Client: Which surface of the target, a bacterial 4-carboxymuconolactone decarboxylase, does this 64-residue minibinder cover?

Consultant: Mainly the N-terminal helices and an adjoining loop, where charged side chains surround a few hydrophobic ones. All structures and binding outcomes here are computed, not measured.

Client: The target sequence is: MNDEQFDKGLKVRREVMGDAFVDRALANLDDFTRPLQELVTGYAWGEIWTRPGLDRRTRSLLNLGMLAALNRGTEFKGHVRGALNNGCTREEIVEVLLQAAVYCGMPAGVEAFRNAKEVLDQIDTERRAADQA

The starting binder, our first template, is: SKEERMREILRDVLPRAIERLKAGRLTADLRQEDIDMARNIARRLAQYENMAETTAEVERLAAQ

Structure prediction before any mutation:
Amino acid sequence: MNDEQFDKGLKVRREVMGDAFVDRALANLDDFTRPLQELVTGYAWGEIWTRPGLDRRTRSLLNLGMLAALNRGTEFKGHVRGALNNGCTREEIVEVLLQAAVYCGMPAGVEAFRNAKEVLDQIDTERRAADQA
Amino acid sequence: SKEERMREILRDVLPRAIERLKAGRLTADLRQEDIDMARNIARRLAQYENMAETTAEVERLAAQ
Repeated sequence: MNDEQFDKGLKVRREVMGDAFVDRALANLDDFTRPLQELVTGYAWGEIWTRPGLDRRTRSLLNLGMLAALNRGTEFKGHVRGALNNGCTREEIVEVLLQAAVYCGMPAGVEAFRNAKEVLDQIDTERRAADQA
Repeated sequence: SKEERMREILRDVLPRAIERLKAGRLTADLRQEDIDMARNIARRLAQYENMAETTAEVERLAAQ
């Protein structure tokens, strides 16, 4: 993994997931976690997310389905916000979660809806606060 | 080197981490995750360079 690919991936990761999410992930960077961050930031974000075959919007929706099926609540919530940052709509997120519930298990789908609602409520609160400032 | 690269990355994150502490203090919404982030960055950079002033600033902001 070279620095150029890492920087490319870091730029994409910040654009999709937001600075707060990325800063939190990088704040724990040390010799033990460095190989993981090179793989995540450099390869996943620098190589896979930049391929032209699927745009970022589509990749975000795909990730939501996979994370819901794997019951990865923490990562899933980050990617709900990431999907909205990427221009996905709340309606598209509903469609993905319905698909996952039917094909991957209703309990996983129910949990994914609960987690997504938590993020959407947070976003609505943030927007109301910003509108009142 | 790999160490120099990690230092660069952490130095890039640090100002935003500090700004989040300042924002939280200003809005009375200081979050533990923001405190932990700033402390972790300062601690890791302290392995390579003098971070006494920065660490004191982080602890002062966190004491609210």

Does the binder's K2Y variant lose affinity?

Consultant: No, it gains predicted affinity and becomes the template. Both residues, in helix 1, rest against target R34. Tyrosine may help by removing a repulsion that no acidic partner offsets, though other contacts shift too.

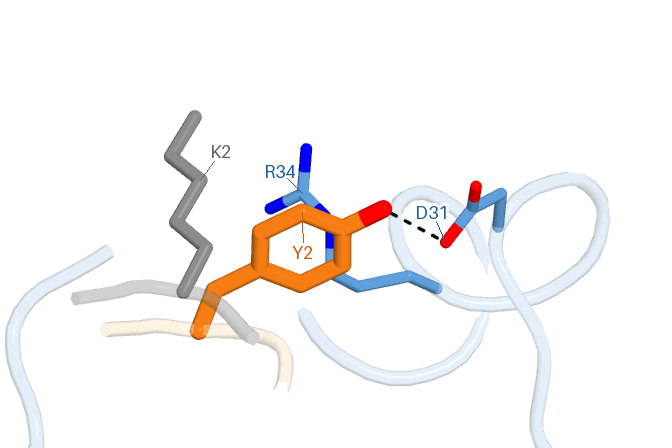
K2Y near target D31 and R34, with the old side chain gray, the new one orange and target residues blue. The close-ups each come from a single predicted structure, whose polar contacts are dashed; the description keeps to bonds found in a majority of the models.

Client: Assess whether I41D damages binding.

Consultant: It does; predicted binding suffers badly, and no reliable complex emerges. I41, in helix 2, lies against target A27, a nonpolar spot that probably cannot accommodate a charge.

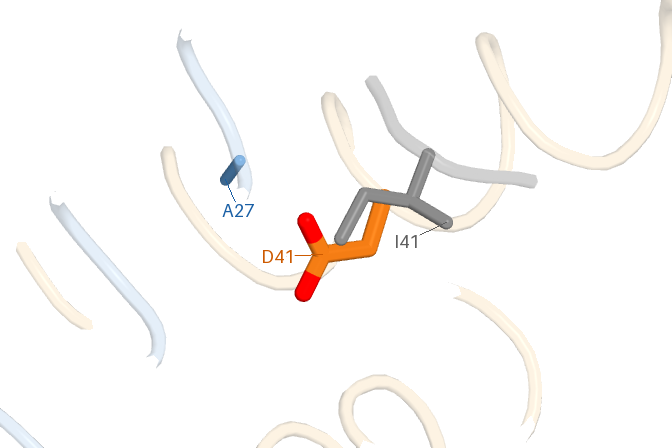
I41D near target A27.

Client: Following R20K/T27H, how does the binder compare with the template?

Consultant: It is predicted to bind far worse, with no dependable pose. R20, in helix 1, contacts target A20 and forms a salt bridge with D23, while the binder's loop residue T27 only grazes the target. Lysine may not reproduce arginine's broad contact, but either substitution could be responsible.

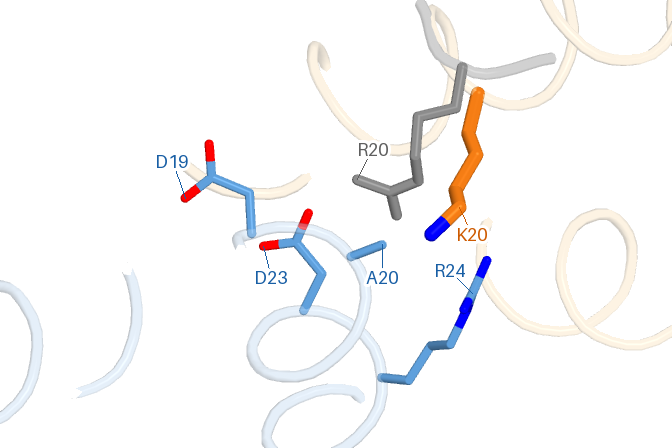
R20K laid onto the template's pose, near target D19, A20, D23 and R24.

Client: Does R5E enhance affinity?

Consultant: No, predicted affinity falls sharply and the placement becomes uncertain. R5, in helix 1, pairs with target D7, which would presumably repel glutamate.

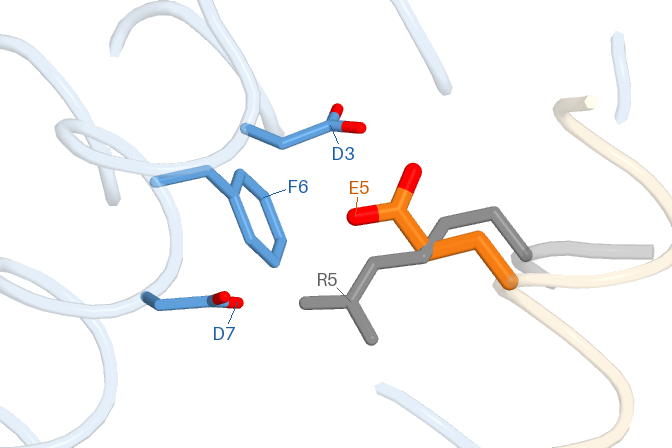
R5E near target D3, F6 and D7.

Client: Does L26E/E33D lose affinity?

Consultant: Yes, predicted affinity is lost. Loop position 26 gives up its faint contact with target R24, and the shorter D33, in helix 2, hardly reaches that arginine. Binder I9 also leaves target F6 and L29, a loss that new backbone hydrogen bonds elsewhere apparently cannot repay.

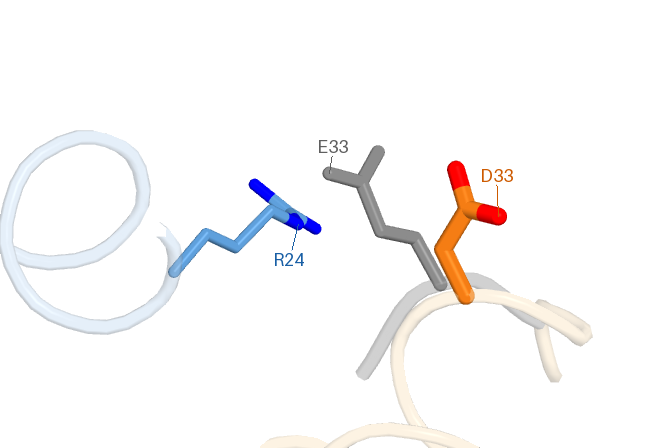
E33D near target R24.

Client: Assess whether R5H/R25K damages binding.

Consultant: It doesn't; predicted binding improves greatly, and both substitutions enter the template. Replacing arginine's salt bridge to target D7, H5 hydrogen-bonds to D3, D7 and R34 and nestles against F6. Its ring can both donate and accept hydrogen bonds, which may suit these mixed charges. Loop position 25 simply keeps touching target A130, but neither substitution is tested alone.

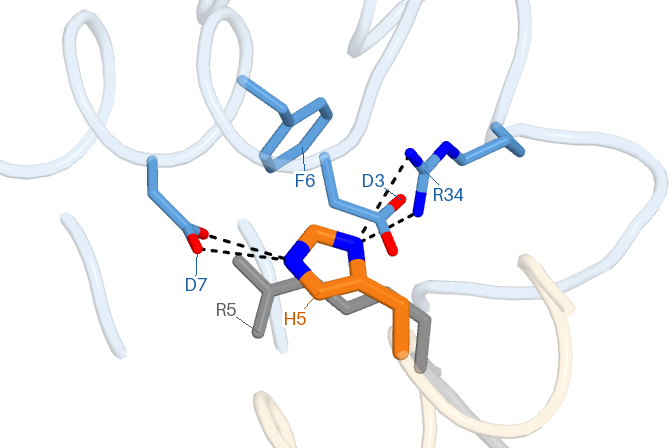
R5H near target D3, F6, D7 and R34.

Client: How does V13D/R20N compare?

Consultant: It binds far worse in the model, without a credible pose. Both helix 1 positions contact target D23, so the likely trouble is placing an acid beside it while removing its arginine partner.

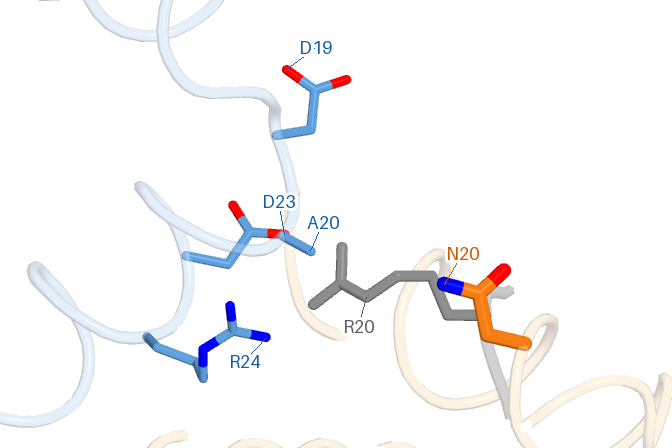
R20N near target D19, A20, D23 and R24.

Client: Does Y2K/M6R/L30E enhance affinity?

Consultant: No, predicted affinity is comparable, and the template stays. K2 forms salt bridges with target D3 and E38, R6 with D31, and E30 with R24. The price of taking charges out of water, plus K2's proximity to target R34, may cancel the benefit.

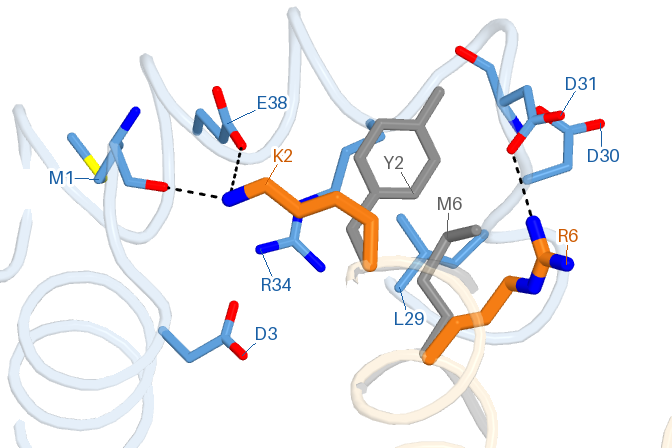
M6R and Y2K near target D3, D31, R34 and E38.

Client: Does L26Y lose affinity?

Consultant: Yes, predicted affinity drops steeply. Leucine brushes target R24, and tyrosine brushes R24 and E126, which hardly explains it. Perhaps leucine helps shape the binder's loop.

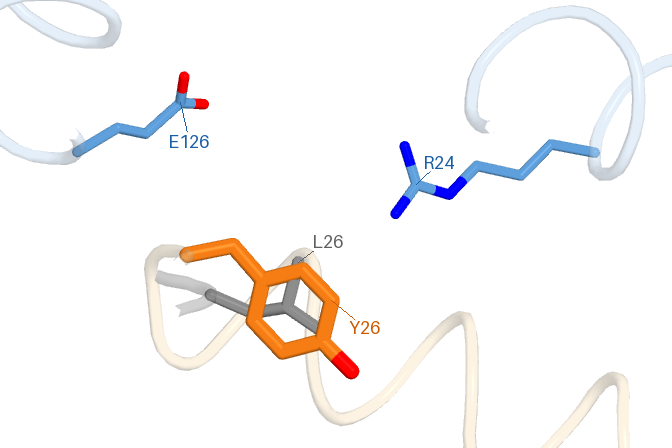
L26Y near target R24 and E126.

Client: Assess whether Y2Q/E3R/E33R damages binding.

Consultant: It doesn't; predicted binding improves, and the template takes all three. Q2 stays against target R34 and adds a hydrogen bond to E38. Position 3 turns repulsion from target D31 into a salt bridge, while position 33 still leans on R24. Better polar matching is a plausible cause, though individual contributions are unresolved.

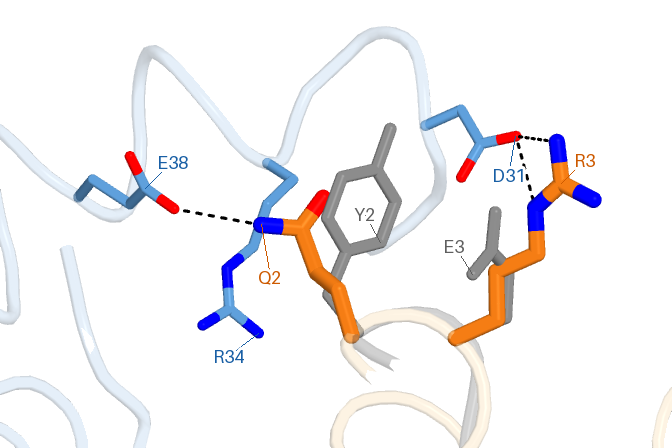
Y2Q and E3R near target D31, R34 and E38.

Client: Following R3M/R16H/L30F, how does binding compare?

Consultant: The prediction is far worse. M3 loses the salt bridge to target D31, and H16, in helix 1, trades the one to D23 for hydrogen bonds with R14 and D23. F30 adds contact with target E126, but that apparently cannot make up for the lost charge pairs.

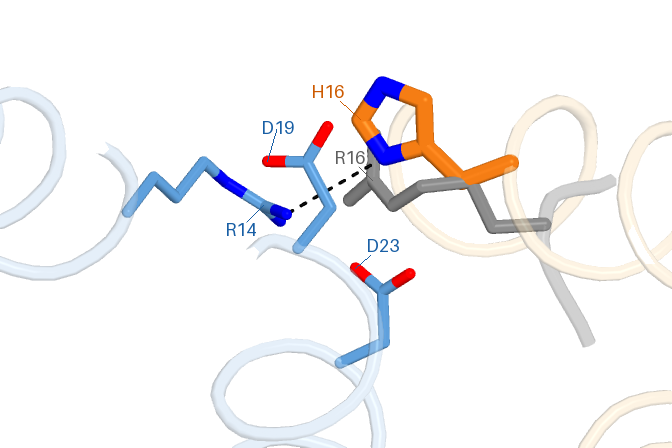
R16H near target R14, D19 and D23.

Client: Does M6Q enhance affinity?

Consultant: No, the prediction is comparable, so methionine stays. Glutamine in this helix 1 position keeps the contacts with target L29, D30 and R34 and hydrogen-bonds to D31, while binder Q2 loses its bond to target E38. It looks like an even trade.

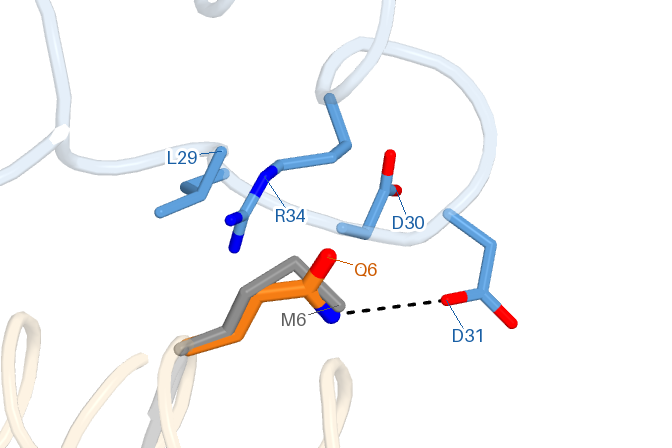
M6Q near target L29, D30, D31 and R34.

Client: Does M6N lose affinity?

Consultant: No, predicted affinity is preserved, with no gain to adopt. Asparagine covers less of the target's loop than methionine, but still meets L29 and hydrogen-bonds to R34. The site evidently tolerates polar side chains.

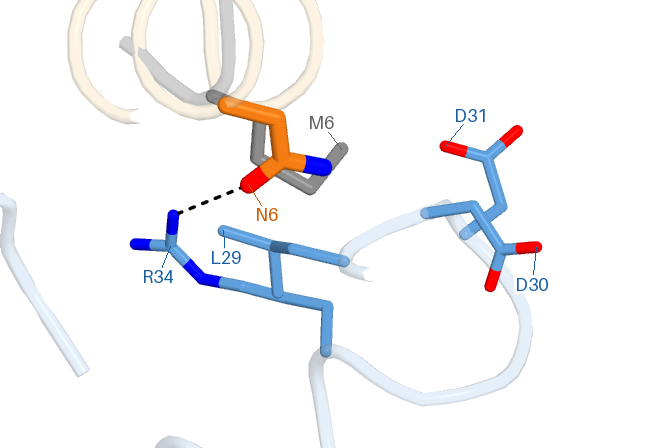
M6N near target L29, D30, D31 and R34.

Client: Assess whether H5N/M6I/R20H damages binding.

Consultant: It does; predicted binding suffers severely, leaving no trustworthy pose. The design removes the histidine linking target D3, D7 and R34, puts a branched residue by L29, and takes an arginine from D23. Any of these could matter.

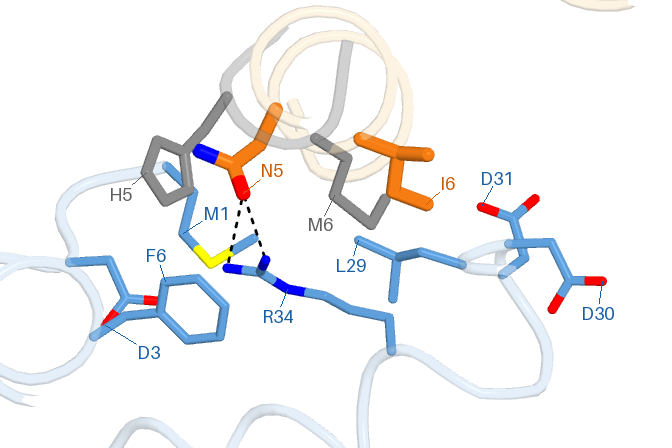
M6I and H5N near target D3, F6, L29 and R34.

Client: How does A28P/L30N compare?

Consultant: It is predicted to bind worse. Position 28 has no lasting target contact either way, and N30 stays on target R24 while adding a hydrogen bond to E126. The contacts don't explain the decline; proline might disturb helix 2.

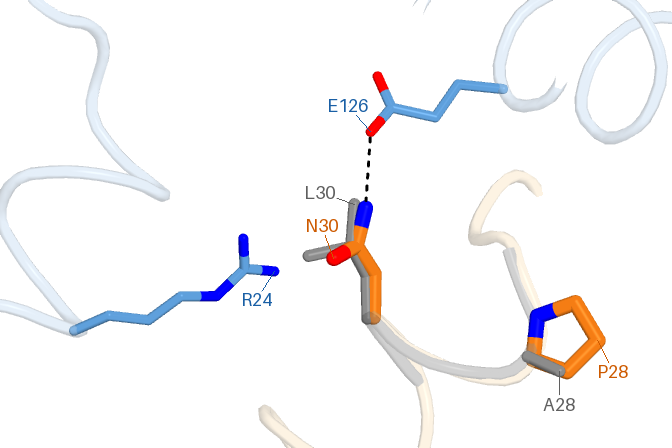
L30N and A28P near target R24 and E126, with the old binder laid onto the new pose.

Client: Does I9L enhance affinity?

Consultant: No, predicted affinity is diminished. Both isomers sit against target F6 and L29, so I infer that isoleucine's shape fits this hydrophobic patch better.

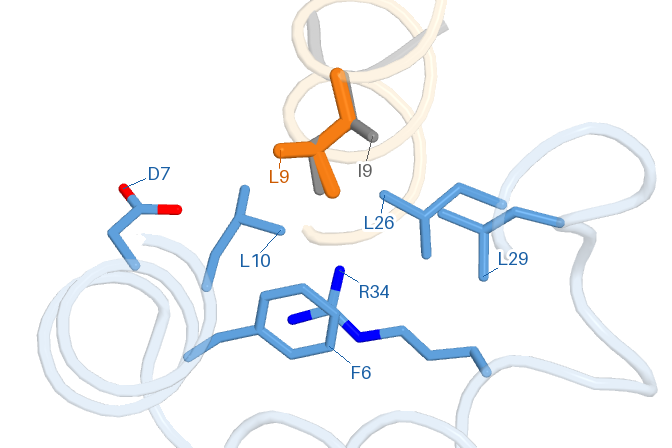
I9L near target F6, L10, L26 and L29.

Client: Does R3Q/M6Q lose affinity?

Consultant: No, predicted affinity holds level, and the template is unchanged. Both glutamines hydrogen-bond to target D31, seemingly making up for R3's lost salt bridge.

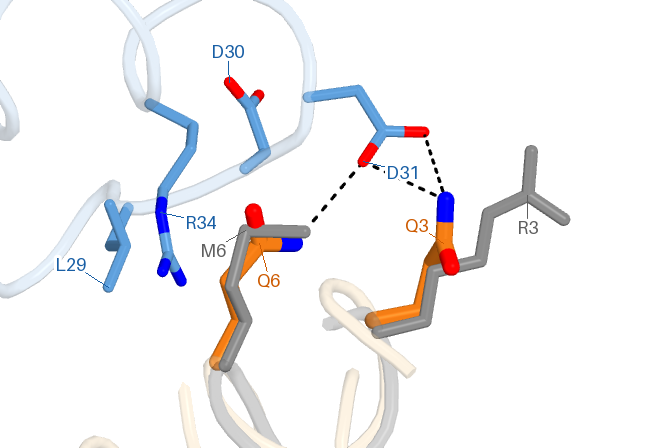
M6Q and R3Q near target L29, D30, D31 and R34.

Client: Assess whether Q2K/R3Q damages binding.

Consultant: It doesn't; predicted binding is stable, and the template stands. The bond to target E38 becomes a salt bridge, while the salt bridge to D31 becomes a hydrogen bond. Both acids keep a partner, which may be enough.

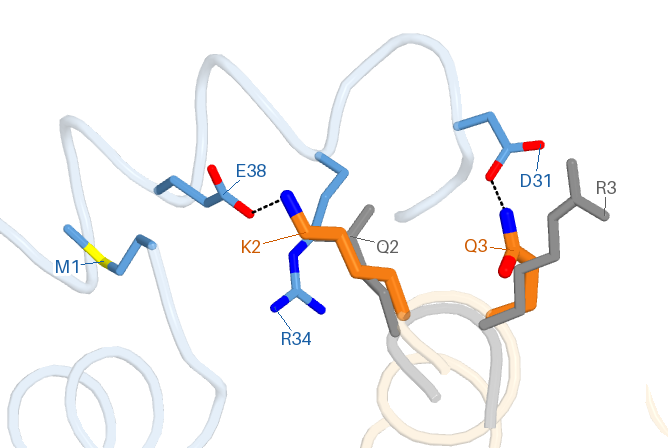
Q2K and R3Q near target D31, R34 and E38.

Client: Following I9L/R33I/R44M, how does binding compare?

Consultant: It is worse in the model. L9 still contacts target F6 and L29, and I33 still contacts R24, but M44, in helix 2, loses arginine's hydrogen bond to the backbone of target L29. Since I9L is unfavorable alone, the other two substitutions cannot be judged.

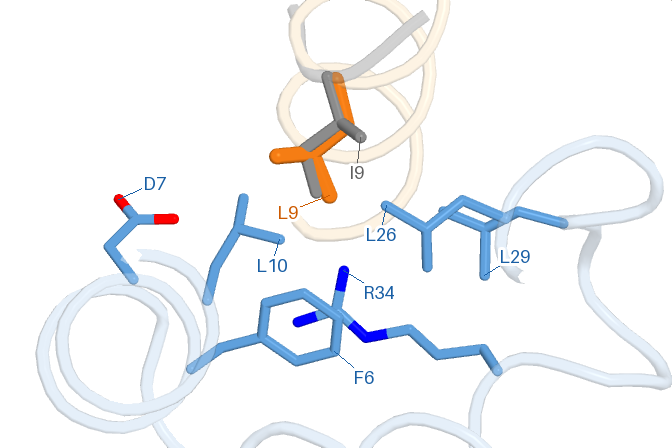
I9L near target F6, L10, L26 and L29.

Client: Which design is best overall?

Consultant: The one carrying K2Q/E3R/R5H/R25K/E33R, predicted to bind far better than the start, with a confidently modelled interface.

Its sequence is: SQREHMREILRDVLPRAIERLKAGKLTADLRQRDIDMARNIARRLAQYENMAETTAEVERLAAQ

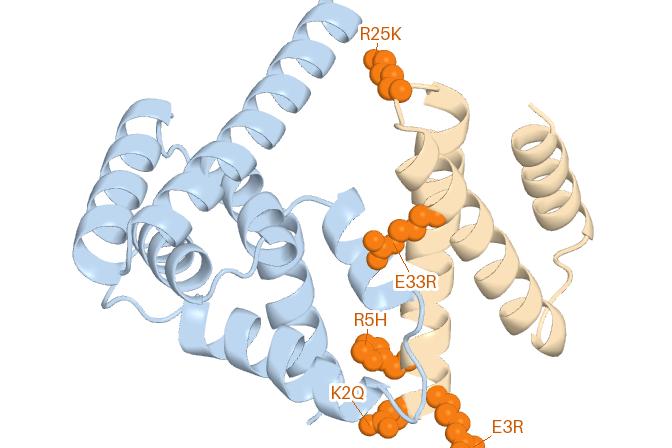
The final complex, with the target pale blue, the binder pale orange and side chains differing from the start as orange spheres.

Client: What does this target want from a binder?

Consultant: The predictions favor a helix 1 with histidine at 5 among target D3, D7 and R34, isoleucine at 9 against F6 and L29, and V13, R16 and R20 around D23. The evidence for positions 13, 16 and 20 and for the histidine comes only from combined substitutions. Positions 2 and 3 do well with hydrogen-bond donors or positive charges toward target E38 and D31, and position 6 accepts methionine, glutamine or asparagine.

In helix 2, the best design sets L30, R33, D34 and M37 against target R24, and R44 by the backbone of target L29. The predictions favor keeping the binder's I41 and L26 as well, and avoiding acids at 5 and 41, tyrosine at 26 and leucine at 9. Every design that replaces binder R20 fares far worse, and extra salt bridges alone do not ensure better predicted binding.